A phenylalanine on a surface helix is the landmark of the site considered here, on the peptidyl-tRNA hydrolase of Nitrososphaeria. All structures and binding outcomes that follow are computed rather than measured.

The target sequence is: MSLEGDKVVMIFVVRSDIKMSKGQIAGKVADVTQYIIEECILRKYITYTTWKKFHGSRKIVLKVNSQREFYELHSKLLELSHEQSFPIKIVKDDQKIKIGDNTPIVLAFGPINRSKVEHIVAHLKLL

The starting design, an 89-residue minibinder, is: GMSPVEKLLKAFGNAVTNASTDKEKRKVVKAVESMLKKMVESGAGDKDGKLSDEALKELYEAVKKAIKTAKSAQDAVQKVFELLLDALQ

Structure prediction before any mutation:
């Protein structure tokens, strides 16, 4: 049993190729956080309780520069989620001003052990 | 600091988040059972923690029962985690 070192985190991936204010980004991250938390409580995920009680509810916000990479990440995470139980959610733009309907804005997933997703997200930069 | 049972909950939660197979999950729950057994038998108890010696013994017996009656490795893990969490409330 390893008591070290791996962090349990919630991870967000934000589209940086879409022009959004700090407030718009903050609002979308908050929306998806609410969804993830509600799913964790409903499903009683141990990783959620562990994250909340012992990992400081740590959140990491990353970015991608294209819709193609965004959906490629989502596809890899969905595949992993069949093996590892964690929620995943895309929030799409509900503000049609500059982007059409159904444009993905933020992808969130976890809480999950960071080491289990490192191969998918290690190349991404912080927002 | 954390009490012995709080430390056990933390260690268990972290180990479960790392576990991938039924074998690993079963090993984790058996480790919890063994640690509780030692705490009860040694007389050290949940020193400076919330659990009386009687509550600790009840927790140990509940964990033993949960492991024995679980329908799967994941069921055992979930039941044991909830027992530890409930004991600390």
């Amino acid at each position: 049993m390893s008591l070290e070192g791996d962090k349990v985190v919630m991870i967000f991936v934000v589209r940086s190729d879409i022009k959004m204010s700090k407030g718009q980004i903050a609002g979308k991250v908050a929306d998806v956080t609410q969804y993830i938390i509600e799913e964790c409580i409903l499903r009683k995920y141990i990783t959620y309780t562990t994250w909340k009680k012992f990992h400081g509810s740590r959140k990491i916000v990353l970015k991608v520069n294209s819709q193609r990479e965004f959906y490629e990440l989502h596809s890899k995470l969905l595949e992993l989620s069949h093996e590892q139980s964690f929620p995943i959610k895309i929030v799409k733009d509900d503000q049609k001003i500059k982007i059409g309907d159904n444009t993905p804005i933020v992808l969130a997933f976890g809480p999950i052990n960071r080491s289990k997703v490192e191969h998918i997200v290690a190349h991404l930069k912080l927002l | 600091g954390m009490s012995p049972v709080e430390k056990l909950l933390k260690a268990f939660g972290n180990a479960v988040t790392n576990a991938s197979t039924d074998k690993e999950k079963r090993k984790v729950v058996k480790a919890v059972e063994s640690m509780l057994k030692k705490m009860v038998e040694s007389g050290a108890g949940d020193k400076d923690g919330k659990l009386s010696d009687e509550a600790l013994k009840e927790l140990y017996e509940a964990v033993k029962k949960a492991i024995k009656t679980a329908k799967s490795a994941q069921d055992a893990v979930q039941k044991v985690f909830e027992l530890l969490l409930d004991a600390l409330q």

On the binder's first helix, Leu9 and Lys10 rest against target Phe54, Val16 meets Ile46, and Asn14 and Asn18 hydrogen-bond to target His55 and Asn113, respectively. Binder Thr17 lies against target Val8, Thr47 and Thr50, with its backbone bonded to Lys116. From the fourth helix, Gln78, Phe81 and Leu85 cover target Ile46, Thr49 and Lys53, and Gln78 also bonds to the backbone of Lys44. Each mutant carries substitutions in the best binder so far, called the parent.

Ser20Asp/Glu82Asp is predicted to bind more tightly and becomes the parent. The loop serine only grazes target Gln84 and Lys116, whereas aspartate hydrogen-bonds to the former and forms a salt bridge with the latter. Shortening residue 82 removes a marginal contact with target Lys44. The new charge pair is a plausible cause, although neither substitution is tested alone.

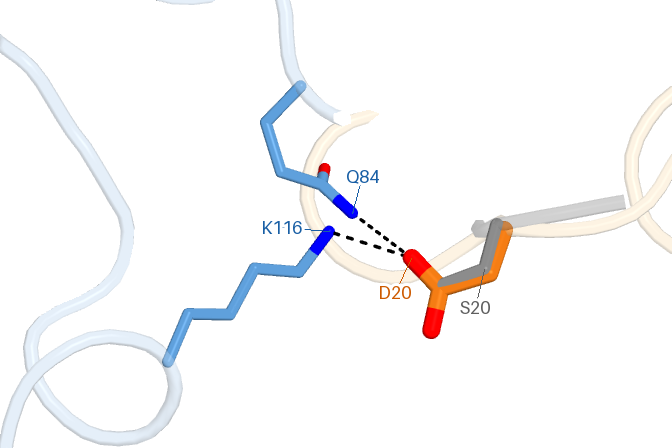
Ser20Asp beside target Gln84 and Lys116, with the old side chain in gray, the new one in orange and target residues in blue. Here and below, any dashes link polar atoms that lie close in one sampled model; the text goes by what most predictions agree on, which may be fewer bonds.

Leu9Arg/Lys10His/Val77Ile/Leu85Arg ranks far lower, and no reliable complex emerges. The parent's two leucines lie against target Phe54, Thr49 and Lys53, so making both arginine probably sacrifices nonpolar packing while bringing positive charge near a lysine.

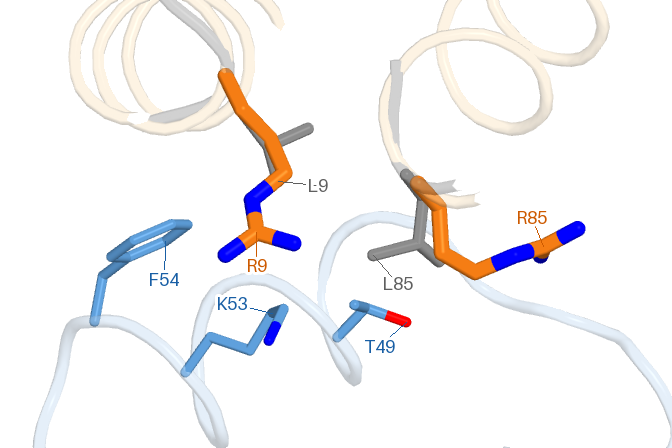
Leu85Arg and Leu9Arg, overlaid on the parent's pose, with target Thr49, Lys53 and Phe54.

Asn14Asp/Phe81Ile is expected to reduce affinity sharply. Aspartate places a charge where a neutral amide bonded to target His55, and isoleucine removes the ring covering target Ile46 and Thr49. Either could matter, but the binder's placement is too uncertain to tell.

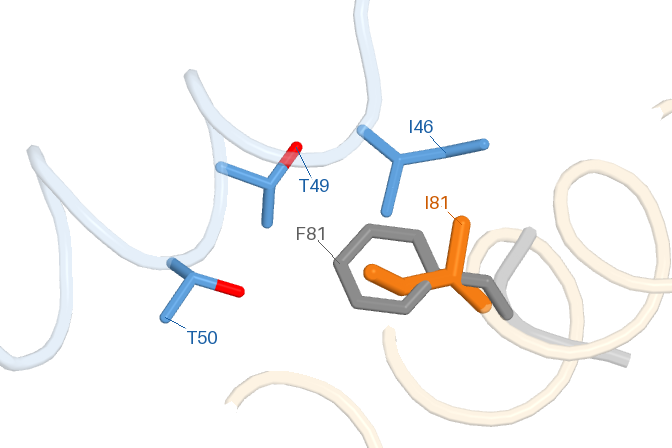
Phe81Ile with target Ile46, Thr49 and Thr50.

With Leu9Ile/Thr17Ser, the modelled interface deteriorates severely, leaving no well-defined arrangement. Isoleucine moves the branch point of a side chain that rests on target Phe54, and serine removes a methyl group from the residue touching target Thr47. Even conservative changes can apparently disturb the fit.

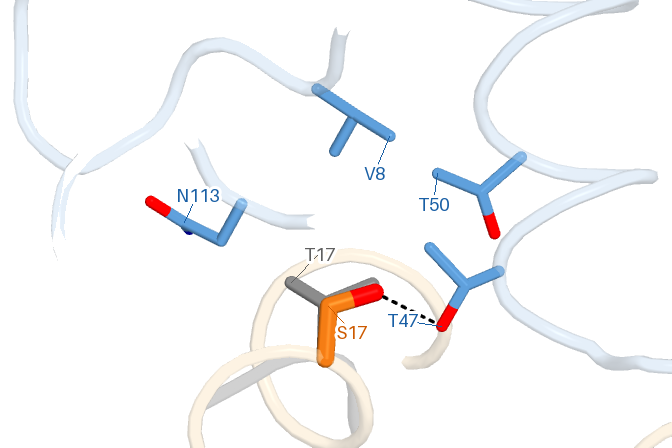
Thr17Ser among target Val8, Thr47, Thr50 and Asn113.

Asp20Glu/Phe81Tyr is predicted to bind much more weakly. Glutamate keeps the charge but loses the bonds to target Gln84 and Lys116, suggesting that its extra length suits the loop poorly. Tyrosine still covers target Ile46 and Thr49, though its hydroxyl may carry a cost of its own.

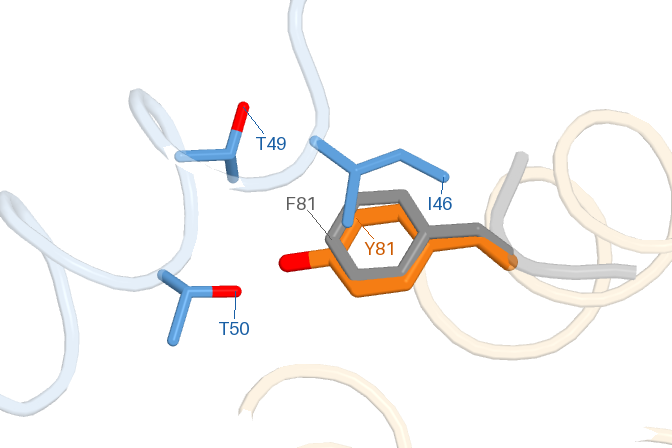
Phe81Tyr beside target Ile46, Thr49 and Thr50.

Gln78Met/Phe81Tyr also ranks far below the parent and cannot be placed with confidence. Both original residues lean on target Ile46. The recurrence of tyrosine casts suspicion on it, without separating its effect from those of its partners.

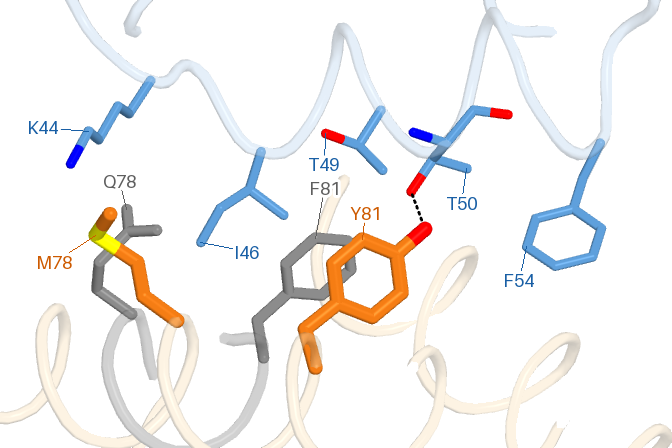
Phe81Tyr and Gln78Met near target Lys44, Ile46 and Thr49.

Leu9Tyr/Gln78Ile is expected to be a much weaker binder, with no dependable binding mode. A bulky ring may crowd target Phe54 where leucine fitted, and a β-branched isoleucine may not reach target Ile46 as glutamine does.

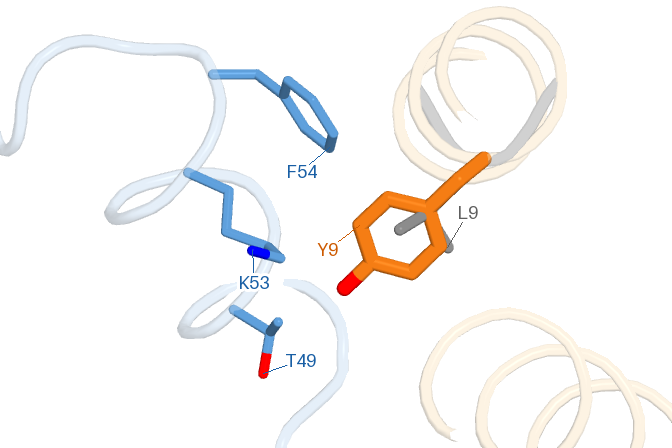
Leu9Tyr, superimposed on the parent's pose, with target Thr49, Lys53 and Phe54.

Lys79Arg/Leu88Val ranks higher, and both substitutions are carried forward. Neither of these fourth-helix positions touches the target consistently, before or after the change, so the contacts do not explain the gain.

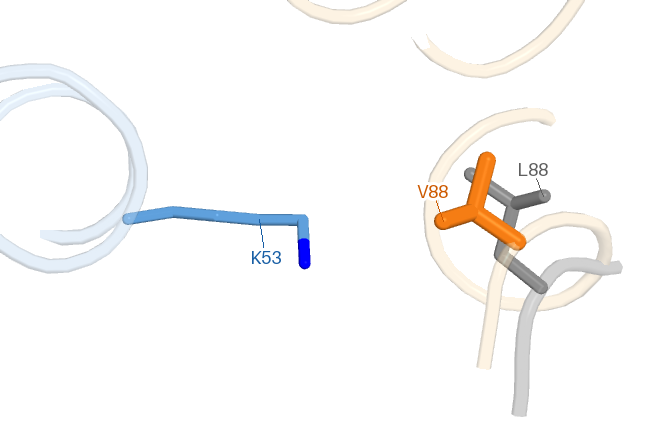
Leu88Val and target Lys53.

Asp20Asn/Leu85Lys is expected to reduce affinity greatly. Asparagine hydrogen-bonds to target Gln84 and Lys116 but cannot form the salt bridge. Lysine gives up leucine's packing on target Thr49 and Lys53, perhaps through repulsion by the latter, and binder Thr17 loses contact with target Val8.

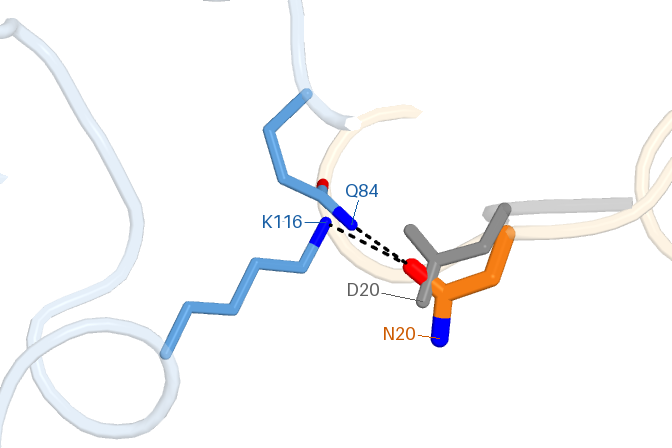
Asp20Asn with target Gln84 and Lys116.

The modelled interface of Glu6Gln/Leu9Ala/Lys10Leu/Gln78Thr deteriorates markedly. Leu10 maintains contact with target Phe54, but the smaller Ala9 and Thr78 hardly reach target Phe54 and Ile46, respectively. Elsewhere the binder gains contacts with target Thr50 and Phe54 while losing those from Thr17 to target Val8 and from Asn18 to target Asn113, apparently a poor exchange.

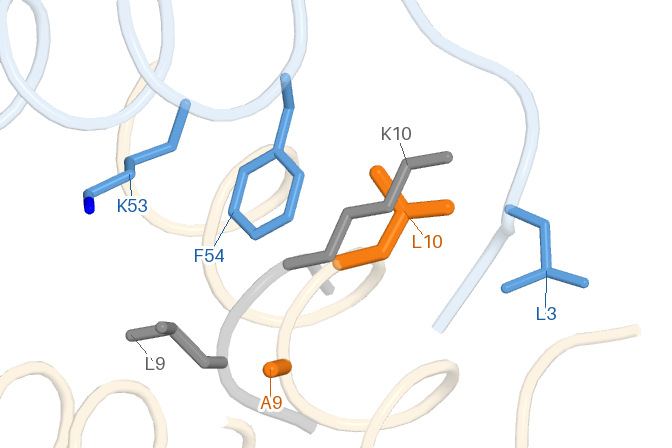
Lys10Leu and Leu9Ala near target Leu3, Lys53 and Phe54.

Thr17Ala/Val28Ile/Val29Ala/Phe81His is expected to enhance affinity and replaces the parent. Histidine preserves the ring's packing on target Ile46 and Thr49 and adds a hydrogen bond to that threonine, which suits a partly polar surface. Ala17 gives up threonine's contacts with target Val8, Thr47 and Lys116 and bonds to Asn113 through its backbone. The backbone of binder Ala19 now engages target Lys116, and binder Met2 and Glu6 settle against target Phe54, although Asp20 loses its bond to target Gln84. Residues 28 and 29 make no lasting target contact, and no single substitution can be credited.

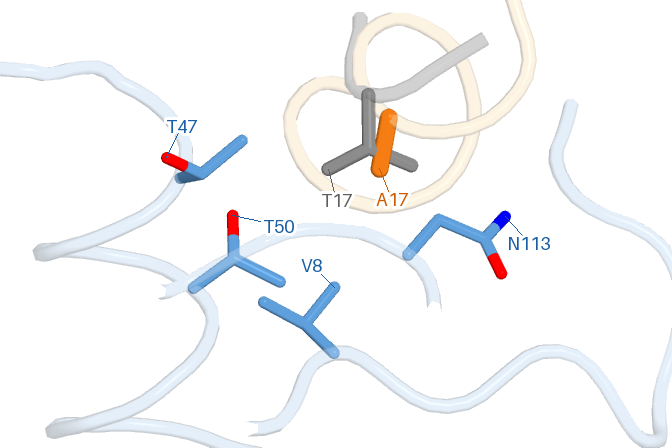
Thr17Ala among target Val8, Thr47, Thr50 and Asn113.

Leu9Arg/Phe12Asp is predicted to bind far more weakly, and its position on the target is unresolved. Leu9 had lain against target Lys53 and Phe54, while Phe12 only brushed Ile46. Charging both hydrophobic positions may disrupt the interface, the binder's own packing, or both.

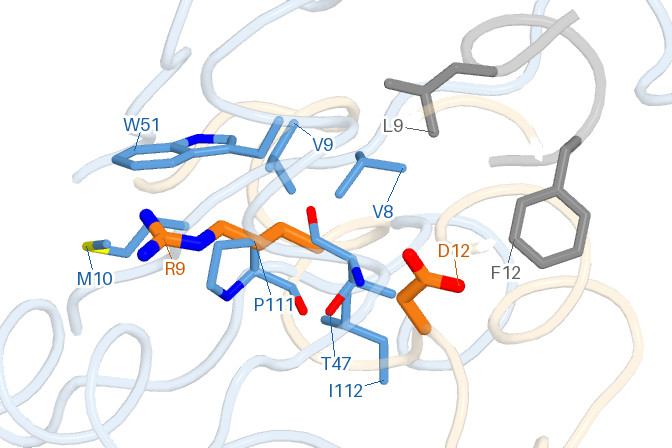
Leu9Arg and Phe12Asp, overlaid on the parent's pose, with target residues including Val8, Thr47 and Trp51.

Asn18Asp/Ala19Ser/Asp20Ser/His81Leu ranks much lower and yields no trustworthy complex. Asn18 had touched target Asp6 and bonded to Asn113, so an aspartate there may be repelled. The substitutions also remove the charge paired with target Lys116 and the ring bonded to target Thr49.

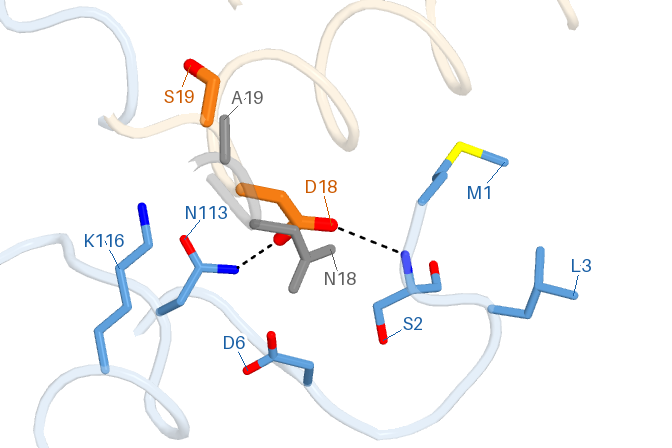
Asn18Asp and Ala19Ser near target Asp6, Asn113 and Lys116.

For Asn14Ser/Ala29Leu, the prediction is much weaker binding. The shorter serine loses the hydrogen bond to target His55, and binder Val77 comes away from target Ile46. Leu29 makes no stable target contact, but its bulk might shift the binder's helices.

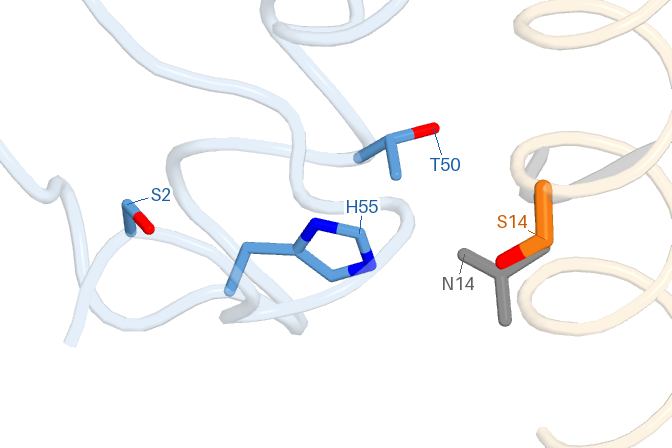
Asn14Ser with target Ser2, Thr50 and His55.

Asn14Met/Asp20Ser ranks about level with the parent, which is retained. Methionine trades the bond to target His55 for glancing contacts with it and with Val8, Thr50 and Asn113. Serine replaces the salt bridge to target Lys116 with a hydrogen bond. Neither original interaction therefore seems indispensable, and the lost His55 bond alone is unlikely to explain the preceding mutant.

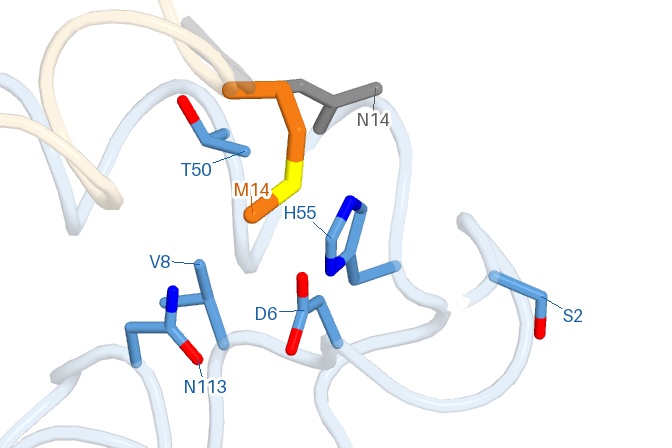
Asn14Met among target Val8, Thr50, His55 and Asn113.

Lys10Glu/Ala15Met/Ala17Leu/Asp20Asn is expected to be a weaker binder. Glu10 still touches target Phe54, and Leu17 reaches target Val8 and Asn113 while its backbone bonds to Lys116. Met15 and Asn20, however, make no persistent contact, and binder Glu6, Asn18 and Ala19 lose their respective interactions with target Phe54, Asn113 and Lys116. The larger residue 17 may displace its neighbours.

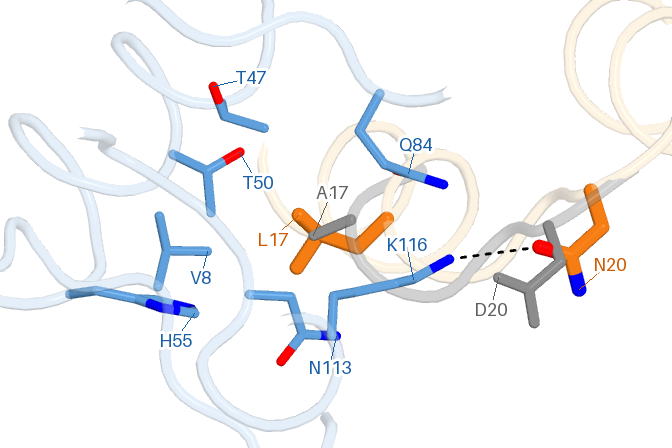
Ala17Leu and Asp20Asn near target Val8, Gln84, Asn113 and Lys116.

With Glu6Arg/Gly13Asp/Asp20Phe/Val88Ile, the modelled interface deteriorates drastically and the binding geometry becomes uncertain. Phenylalanine can offer target Lys116 neither a charge nor a side-chain hydrogen bond. Aspartate may also find little room where glycine skirted target Thr50, and arginine reverses the charge of a residue resting on target Phe54.

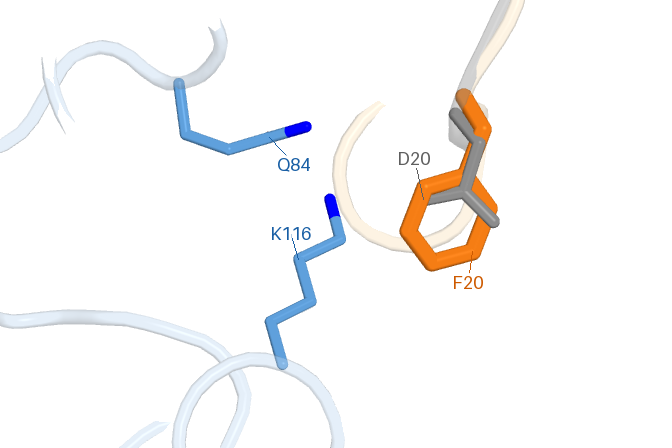
Asp20Phe with target Gln84 and Lys116.

His81Phe/Leu85Tyr is predicted to bind much more weakly. Phenylalanine keeps the packing on target Ile46 and Thr49 without the hydrogen bond, and residue 85 shifts from target Lys53 to Thr49. Binder Glu6 gains a salt bridge to target Lys53, and the backbone bond of Ala17 moves from target Asn113 to Lys116. The result fits a preference for histidine, though tyrosine could equally be responsible.

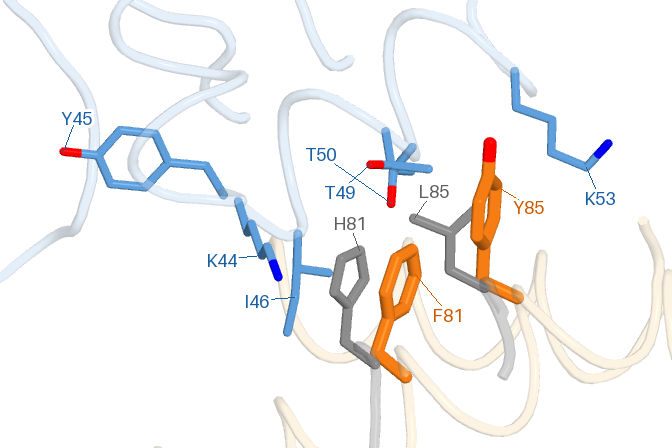
His81Phe and Leu85Tyr along target Ile46, Thr49 and Lys53.

Ala19Arg/His81Met ranks far lower, with no convincing placement. Arginine brings positive charge to a residue whose backbone bonded to target Lys116, and flexible methionine is unlikely to reproduce histidine's flat packing and hydrogen bond at target Thr49.

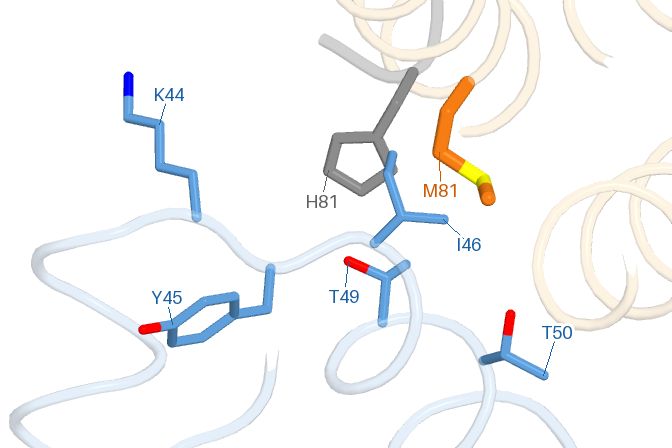
His81Met near target Ile46, Thr49 and Thr50.

The best design overall thus carries Thr17Ala/Ser20Asp/Val28Ile/Val29Ala/Lys79Arg/Phe81His/Glu82Asp/Leu88Val. It ranks far higher than the starting design, and its interface is predicted with confidence.

Its sequence is: GMSPVEKLLKAFGNAVANADTDKEKRKIAKAVESMLKKMVESGAGDKDGKLSDEALKELYEAVKKAIKTAKSAQDAVQRVHDLLLDAVQ

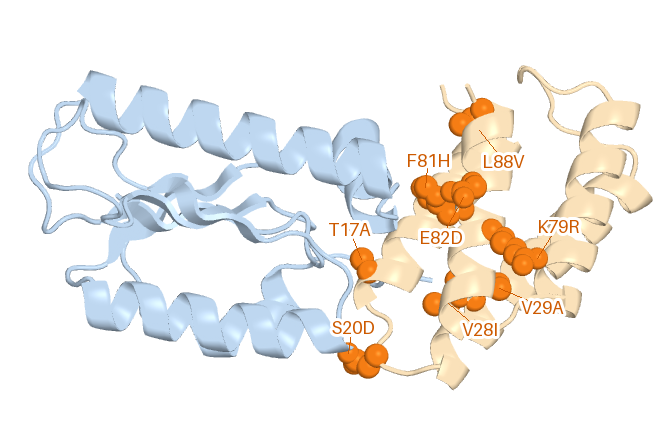
The final complex, with the target in pale blue, the binder in pale orange and side chains that differ from the start as orange spheres.

The predictions favor a binder that covers the target helix bearing Ile46, Thr49, Lys53 and Phe54 with closely fitted side chains. Binder Leu9, supported by Met2, Glu6 and Lys10, covers target Phe54, while Val16 and Val77 meet target Ile46 and Leu85 lies along target Lys53. At binder position 81 the preferred residue is histidine, which both packs and hydrogen-bonds, and Gln78 supplies an amide for the backbone of target Lys44.

At the polar edge of the site, the models favor a small residue at binder position 17, a neutral amide at 18 facing target Asp6 and Asn113, and a loop that offers target Lys116 the backbone of Ala19 and a short acceptor at 20. Aspartate fills that last role, although serine is tolerated when methionine also replaces Asn14, the partner of target His55. Because substitutions always come in groups, the cautions remain inferences: the predictions argue against replacing the leucines at binder positions 9 and 85, particularly with positive residues, against tyrosine or non-aromatic side chains at 81, and against long or bulky ones at 19 and 20.